# A minibinder on the helical face of a RidA protein

The binder covered a surface formed by neighbouring helices and their connecting loops on a RidA family protein from Paraglaciecola sp. Aromatic side chains lay there among charged ones, many of them acidic.

Target sequence: MANKHIQLVSTPKATPAGGHYSQATISNGLIFVSGQLGFKPGTNEKQDGDIKQESFNCLENLRLILEECGATTDDLVKVTIYISDVEYWPVVNSVYADYLGEHKPARAIVPCNVLHYGFNVEIEAIAKANTIIINN

Starting minibinder, 68 residues: NEEVENMSMEEQIRKYREIRKLIRKLIEAIENGDSAAKEIVKEAREEMKKAPDTEGLQQIADRIEAYL

Here is the predicted structure of the unmutated complex.
Amino acid sequence: MANKHIQLVSTPKATPAGGHYSQATISNGLIFVSGQLGFKPGTNEKQDGDIKQESFNCLENLRLILEECGATTDDLVKVTIYISDVEYWPVVNSVYADYLGEHKPARAIVPCNVLHYGFNVEIEAIAKANTIIINN
Amino acid sequence: NEEVENMSMEEQIRKYREIRKLIRKLIEAIENGDSAAKEIVKEAREEMKKAPDTEGLQQIADRIEAYL
């Protein structure tokens, strides 16, 4: 029995959606997570810190949205990381790799230009909806 | 300061990886119908939603390990 509706995801534990979008949507067993900027998790406050802290905050907001959907970063299928300057690539990659550990989803790190609010890292992702726990 | 912040962040990352690894050890039991393992994982996931600090993360890991 397929659910044909698109589920909209919202959690106060991650940065609130600030526009015409949801934190994530769920359709056909997949979770589509909107781009996460490095706001302090659960707030819309920019946190003082270096690129390491910003990257961690992106991943924390991503994780908290996934947890709301019953998933973890072990369920990631595809990750796209936008960085405002290619020189950030080694640091962002290092934080990302440490965070994910053994799991290696499909990935792109894309140098771009200015990101919103003066951030330097933005992460969007696709994950499997949690099929292991749902069966009861 | 930055040095203290980095140690806490790195420790949090290690605990996240540890907890995911511990949960993976219970996946086969859950797939085989182990309702106790399923409840432990469910509780751990609810606690993870609360954005726990390092001590809270350790408590989650300890609870799973006690079951294993």
């Amino acid at each position: 029995m397929a659910n044909k509706h698109i589920q909209l995801v919202s959690t106060p534990k991650a940065t609130p959606a600030g526009g015409h979008y949801s934190q994530a949507t769920i359709s056909n067993g997949l979770i589509f997570v909107s781009g996460q900027l490095g706001f302090k998790p659960g707030t819309n406050e920019k946190q003082d810190g270096d690129i390491k802290q910003e990257s961690f905050n992106c991943l924390e907001n991503l994780r908290l949205i996934l947890e709301e959907c019953g998933a973890t970063t072990d369920d990631l299928v595809k990750v796209t990381i936008y960085i405002s300057d290619v020189e950030y690539w080694p640091v962002v990659n290092s934080v990302y790799a440490d965070y994910l550990g053994e799991h290696k989803p499909a990935r792109a790190i894309v140098p771009c230009n200015v990101l919103h609010y003066g951030f330097n890292v933005e992460i969007e992702a696709i994950a499997k909806a949690n099929t292991i726990i749902i069966n009861n | 300061n930055e040095e203290v912040e980095n140690m806490s962040m790195e420790e949090q990352i290690r605990k996240y990886r540890e907890i995911r690894k511990l949960i993976r050890k219970l996946i086969e039991a859950i797939e085989n119908g182990d309702s106790a393992a399923k409840e432990i994982v469910k509780e751990a996931r609810e606690e993870m939603k609360k954005a726990p600090d390092t001590e809270g993360l350790q408590q989650i890991a300890d609870r799973i390990e006690a079951y294993l």

At the outset, binder helix 2 laid M9, Q12, I13 and Y16 around target F56, while its R17, R20 and R24 reached toward target D98, D74 and E102. Binder helix 3 met target E67 through R45 and K49.

Every structure and effect on binding described here was computed, not measured. Each candidate carried one or two swaps and was compared with the baseline, the best design up to that point.

## The flanking helices and the middle of helix 2

The first candidate combined E5→D in helix 1 with K49→Y in helix 3 and was predicted to bind much more weakly. Binder E5 had only grazed target Q47 and Q53, whereas K49 had rested against target E67. The variant could not be placed reliably, and the pair alone did not reveal which swap mattered.

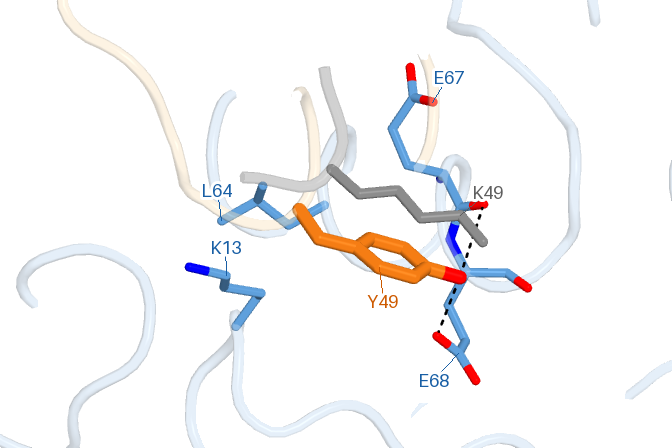
Binder K49→Y near target K13, L64, E67 and E68, with the old side chain gray, the new one orange and target residues blue. These views use one predicted model apiece and draw its polar contacts as dashes; a bond that most other predictions lack is treated as absent in the text.

Pairing R20→K with K49→Y also had a strongly negative predicted effect. Binder R20 had formed a salt bridge with target D74 and hydrogen bonds to target T73 and the backbone of Y99 and L100. Lysine keeps the charge but lacks arginine's broad array of hydrogen-bond donors. That may have mattered, though the second swap and an uncertain pose left the question open.

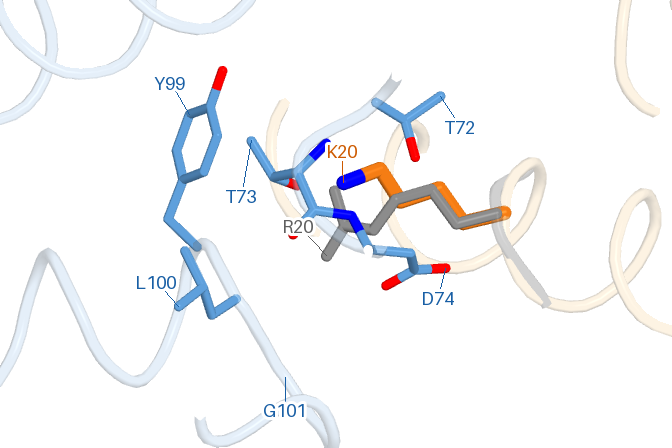
Binder R20→K laid onto the earlier pose, near target T73, D74, Y99 and L100.

With Y16→K alone, the modelled interaction became far weaker. The binder's tyrosine, midway along helix 2, had nestled among target F56, E60, R63 and Y99, hydrogen bonding to E60 and R63. Lysine gave no dependable pose, plausibly because a flexible chain could not replace a flat ring with a polar tip.

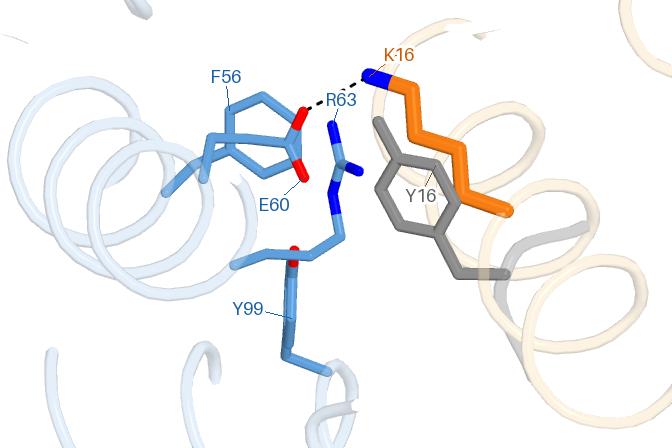
Binder Y16→K among target F56, E60, R63 and Y99.

On its own, K49→Y was predicted to impair binding severely. The contact with target E67 gave way to an uncertain placement, suggesting that a bulky neutral ring suited this acidic neighbour poorly. This swap could therefore have accounted for both earlier paired results, leaving the effects of E5→D and R20→K unresolved.

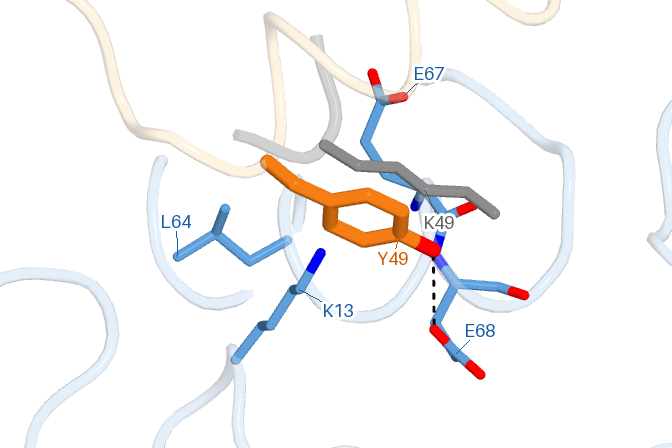
Binder K49→Y beside target K13, L64, E67 and E68.

The helix 2 swap R17→T was predicted to be strongly deleterious. Arginine had hydrogen bonded to the backbone of target D98, and no convincing complex emerged without it. Threonine was probably too short to span that gap, and its branched side chain is also less favourable in a helix.

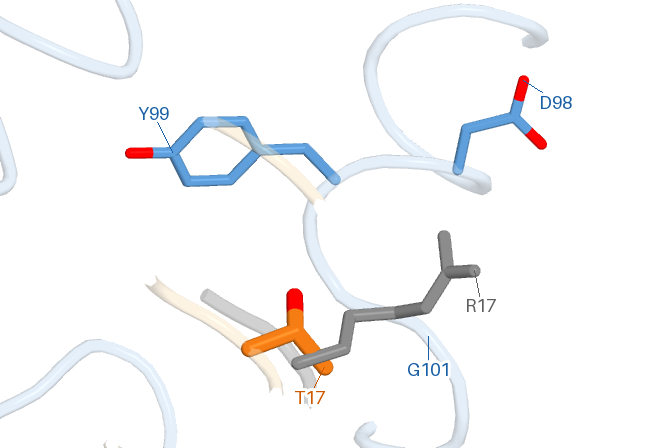
Binder R17→T near target D98, Y99 and G101.

The K49→R candidate was predicted to bind more weakly, though the loss was smaller than with tyrosine. Its pose was too uncertain to show whether arginine still met target E67. Keeping the positive charge may have softened the loss, but lysine's slimmer shape apparently mattered too.

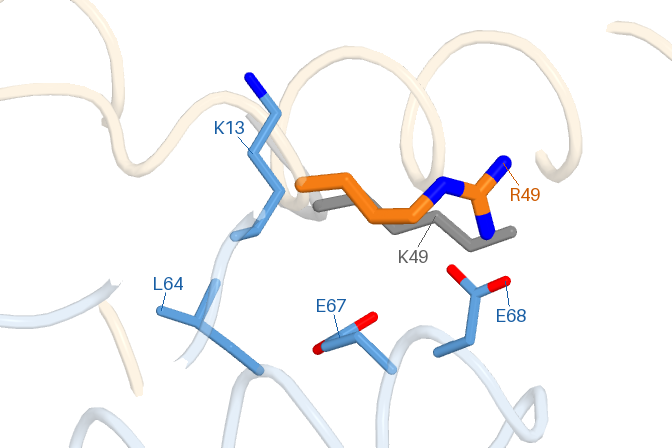
Binder K49→R beside target K13, L64, E67 and E68.

Together, R20→A and R24→Q made the modelled interaction much weaker. Alanine could not supply R20's hydrogen bonds or salt bridge, and glutamine lacked the charge that had paired R24 with target D74 and E102. No trustworthy pose remained. Losing positive charge opposite this acidic patch was a likely cause, although neither swap was isolated.

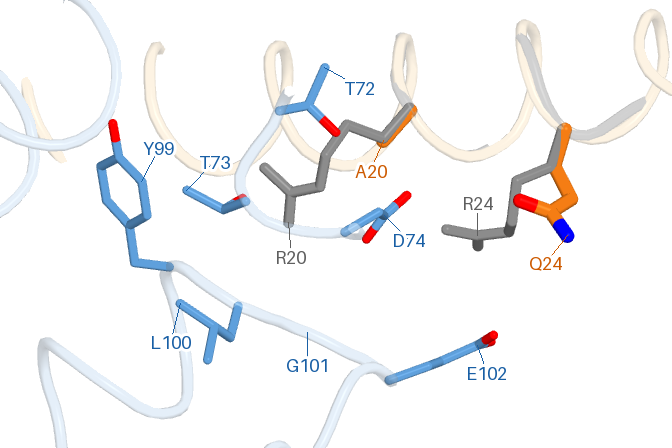
Binder R20→A and R24→Q laid onto the earlier pose, near target T73, D74, Y99, L100 and E102.

## Outlying positions and the patch around target F56

A candidate carrying E18→I in helix 2 and Q59→V in helix 4 was predicted to bind more tightly. Neither position held a lasting contact with the target before or after. Elsewhere, binder E10 gained a salt bridge to target K52, and binder R45 settled against target G70. The benefit thus seemed indirect and could not be assigned to either swap. Both were carried forward, replacing the starting design as the baseline.

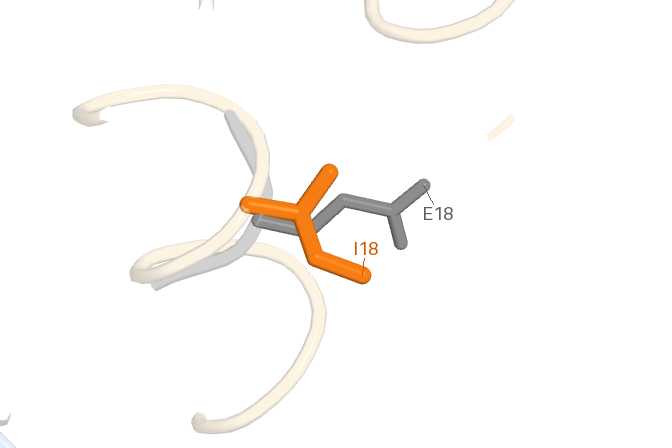
Binder E18→I, with no target residue close enough to be drawn.

On this baseline, M9→I had a large negative predicted effect. Near the start of helix 2, methionine had lain against target K52, Q53 and F56; with isoleucine, the binder's position became unclear. Both residues are hydrophobic, so methionine's reach and flexibility probably made the difference.

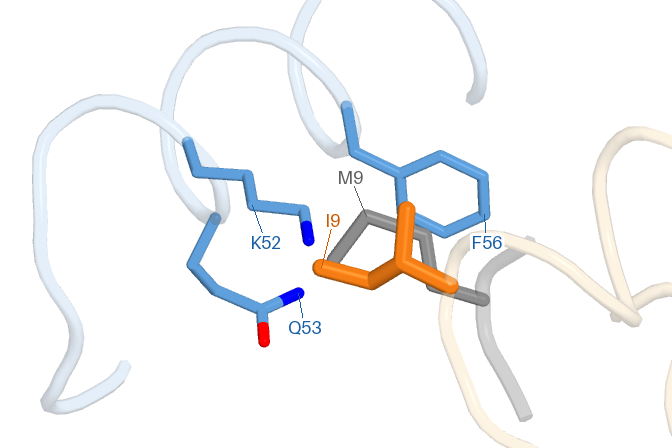
Binder M9→I beside target K52, Q53 and F56.

Combining Y16→R with I64→L was predicted to impair binding greatly. Binder I64, in helix 4, had made no regular target contact, whereas Y16 had touched target F56 and Y99. Arginine removed that ring and may have been repelled by target R63, but the pose was unreliable and the swaps could not be separated.

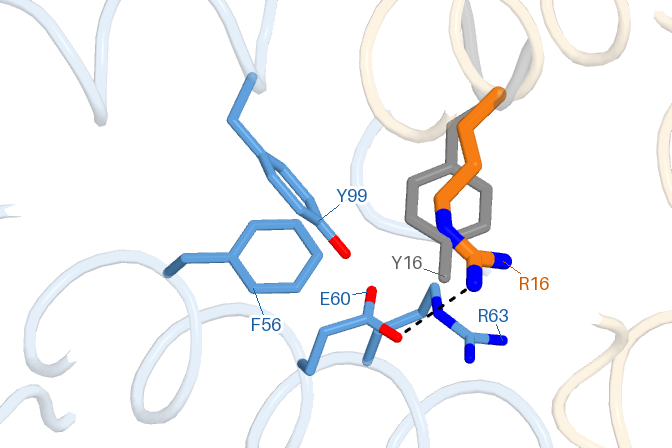
Binder Y16→R among target F56, E60, R63 and Y99.

The candidate with Y16→E and K38→E was likewise predicted to bind far more weakly. Binder K38, in helix 3, had no consistent target partner, and the variant's contacts could not be established. Glutamate might have been repelled by target E60, but loss of the ring better explained why candidates with either charge at position 16 fared poorly.

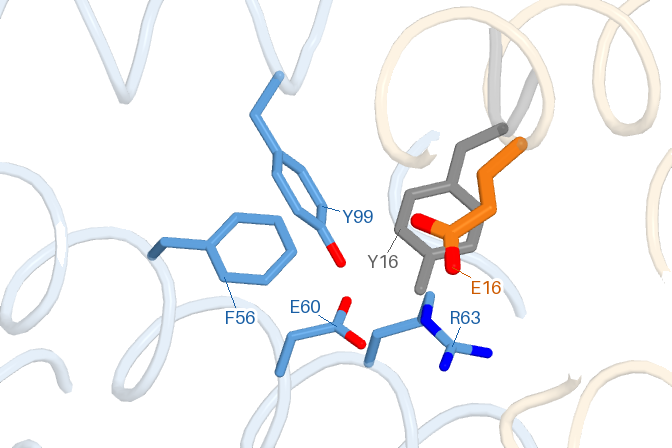
Binder Y16→E laid onto the earlier pose, among target F56, E60, R63 and Y99.

## Along helices 3 and 4

Two helix 3 swaps, K38→I and R45→N, were together predicted to be highly deleterious. Position 38 stayed out of the interface, while the shorter asparagine lost R45's contact with target G70. The binder shifted, and its Y16 traded hydrogen bonds with target E60 and R63 for ones with target T73. Arginine may have braced the earlier pose, though it was never changed alone.

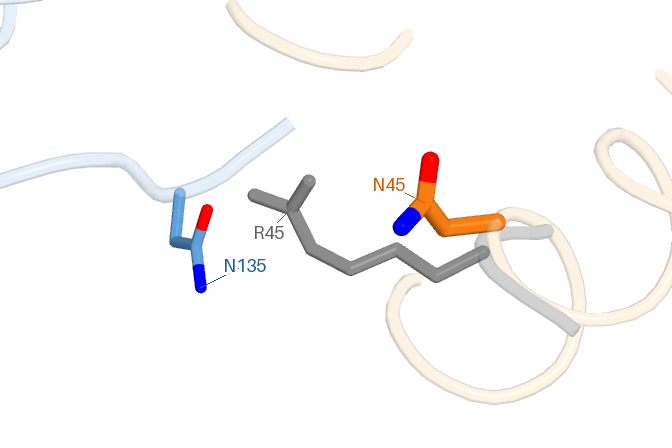
Binder R45→N near target N135, with the old binder laid onto the new pose.

After Y67→K in helix 4, the modelled interaction got weaker. Neither side chain engaged the target consistently, yet the pose moved. Binder Y16 again turned toward target T73, losing its hydrogen bonds to E60 and R63, and binder R20 leaned on target L100. Contacts at the swapped position did not explain the loss.

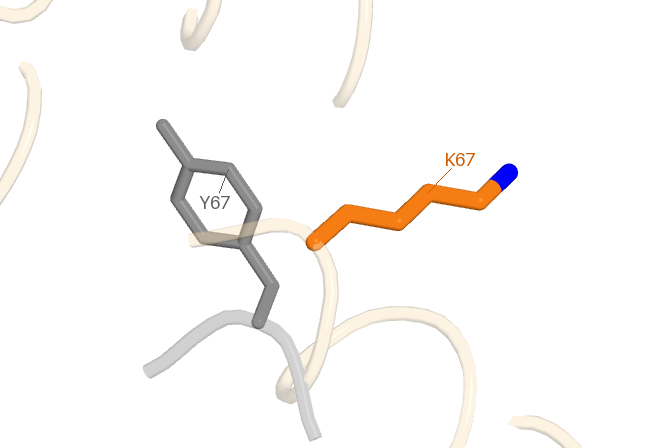
Binder Y67→K, with the old binder laid onto the new pose and no target residue near enough to draw.

For G56→S, also in helix 4, the predicted effect was strongly negative. Neither residue had a stable target contact, but binder Y16 made much the same move from target E60 toward T73. Adding a side chain where glycine had none may have altered the binder's local shape.

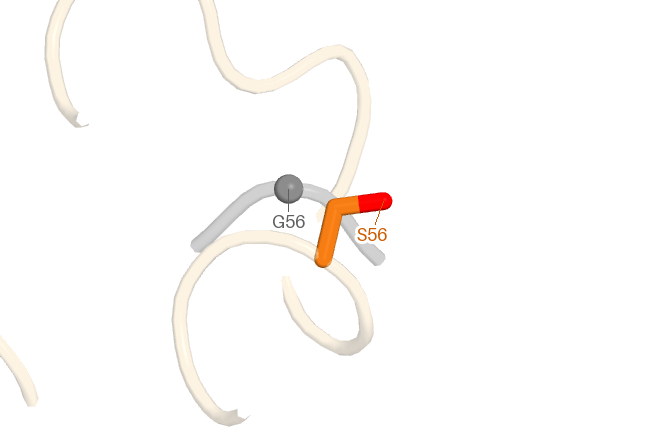
Binder G56→S, with the old binder laid onto the new pose and no target residue within drawing range.

## Along helix 2

The pair I13→A and Y16→K was predicted to weaken binding sharply. Binder I13 had fitted against target F56, D98 and Y99, sharing both aromatic partners with Y16. The variant found no clear placement, consistent with lost hydrophobic surface. Because Y16→K had already caused a large predicted loss alone, alanine's contribution remained unknown.

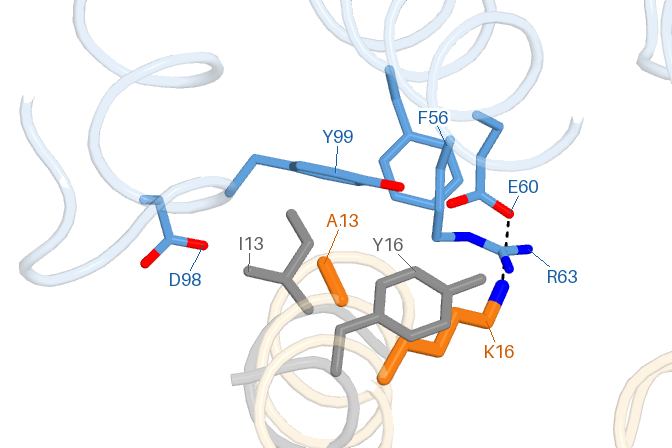
Binder I13→A and Y16→K near target F56, E60, R63, D98 and Y99.

With L26→A, the binder was predicted to bind much more tightly. Neither leucine nor alanine kept a contact with the target, but the pose changed. Binder I27 met target N130, and binder D53 formed a backbone hydrogen bond with target R63, despite approaching the like-charged target E60. Binder Y16 lost its hydrogen bond to target E60 and its contact with Y99, while binder R17 left target G101. A smaller side chain may have let the binder's helices settle differently. This swap joined the baseline.

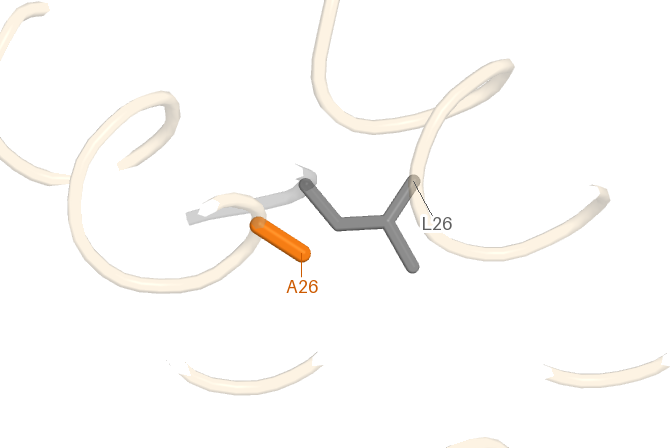
Binder L26→A, with no target residue close enough to be drawn.

## The whole interface

The best design carried E18→I, L26→A and Q59→V and was predicted to bind far more tightly than the start, in a confidently modelled complex.

Final sequence: NEEVENMSMEEQIRKYRIIRKLIRKAIEAIENGDSAAKEIVKEAREEMKKAPDTEGLQVIADRIEAYL

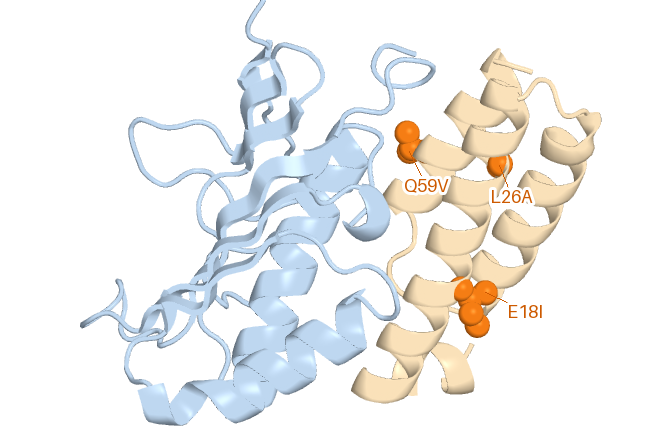
The final complex, with the target pale blue, the binder pale orange and side chains differing from the start as orange spheres.

Helix 2 still covered target F56, and its I30 and E31 now reached target I132. Binder R24 had switched to target D75 and N130. Helix 4 had taken over from helix 3: binder E55 paired with target K13, binder L57 and I60 lay against target E67, and binder R63 and Y67 met the target's C-terminal tail.

Overall, the predictions favoured an interface carried by helix 2. That meant flexible methionine at binder position 9 and, judging from contacts, hydrophobic bulk at 13 against target F56, with tyrosine at 16 beside target R63. Arginine was favoured at 17 for reaching target D98, and probably at 20 and 24 opposite target D74 and D75. Nonpolar side chains at binder positions 27, 30, 57 and 60 extended the final interface, though none was varied.

The predictions argued against a charged residue at binder position 16, isoleucine at 9, threonine at 17 and removing the charges at 20 and 24 together. At least in the earlier poses, they also favoured keeping binder K49, G56 and Y67. Away from direct contact, they favoured a small residue at 26 and the hydrophobic pair at 18 and 59, which seemed to change how the existing binding residues met the target.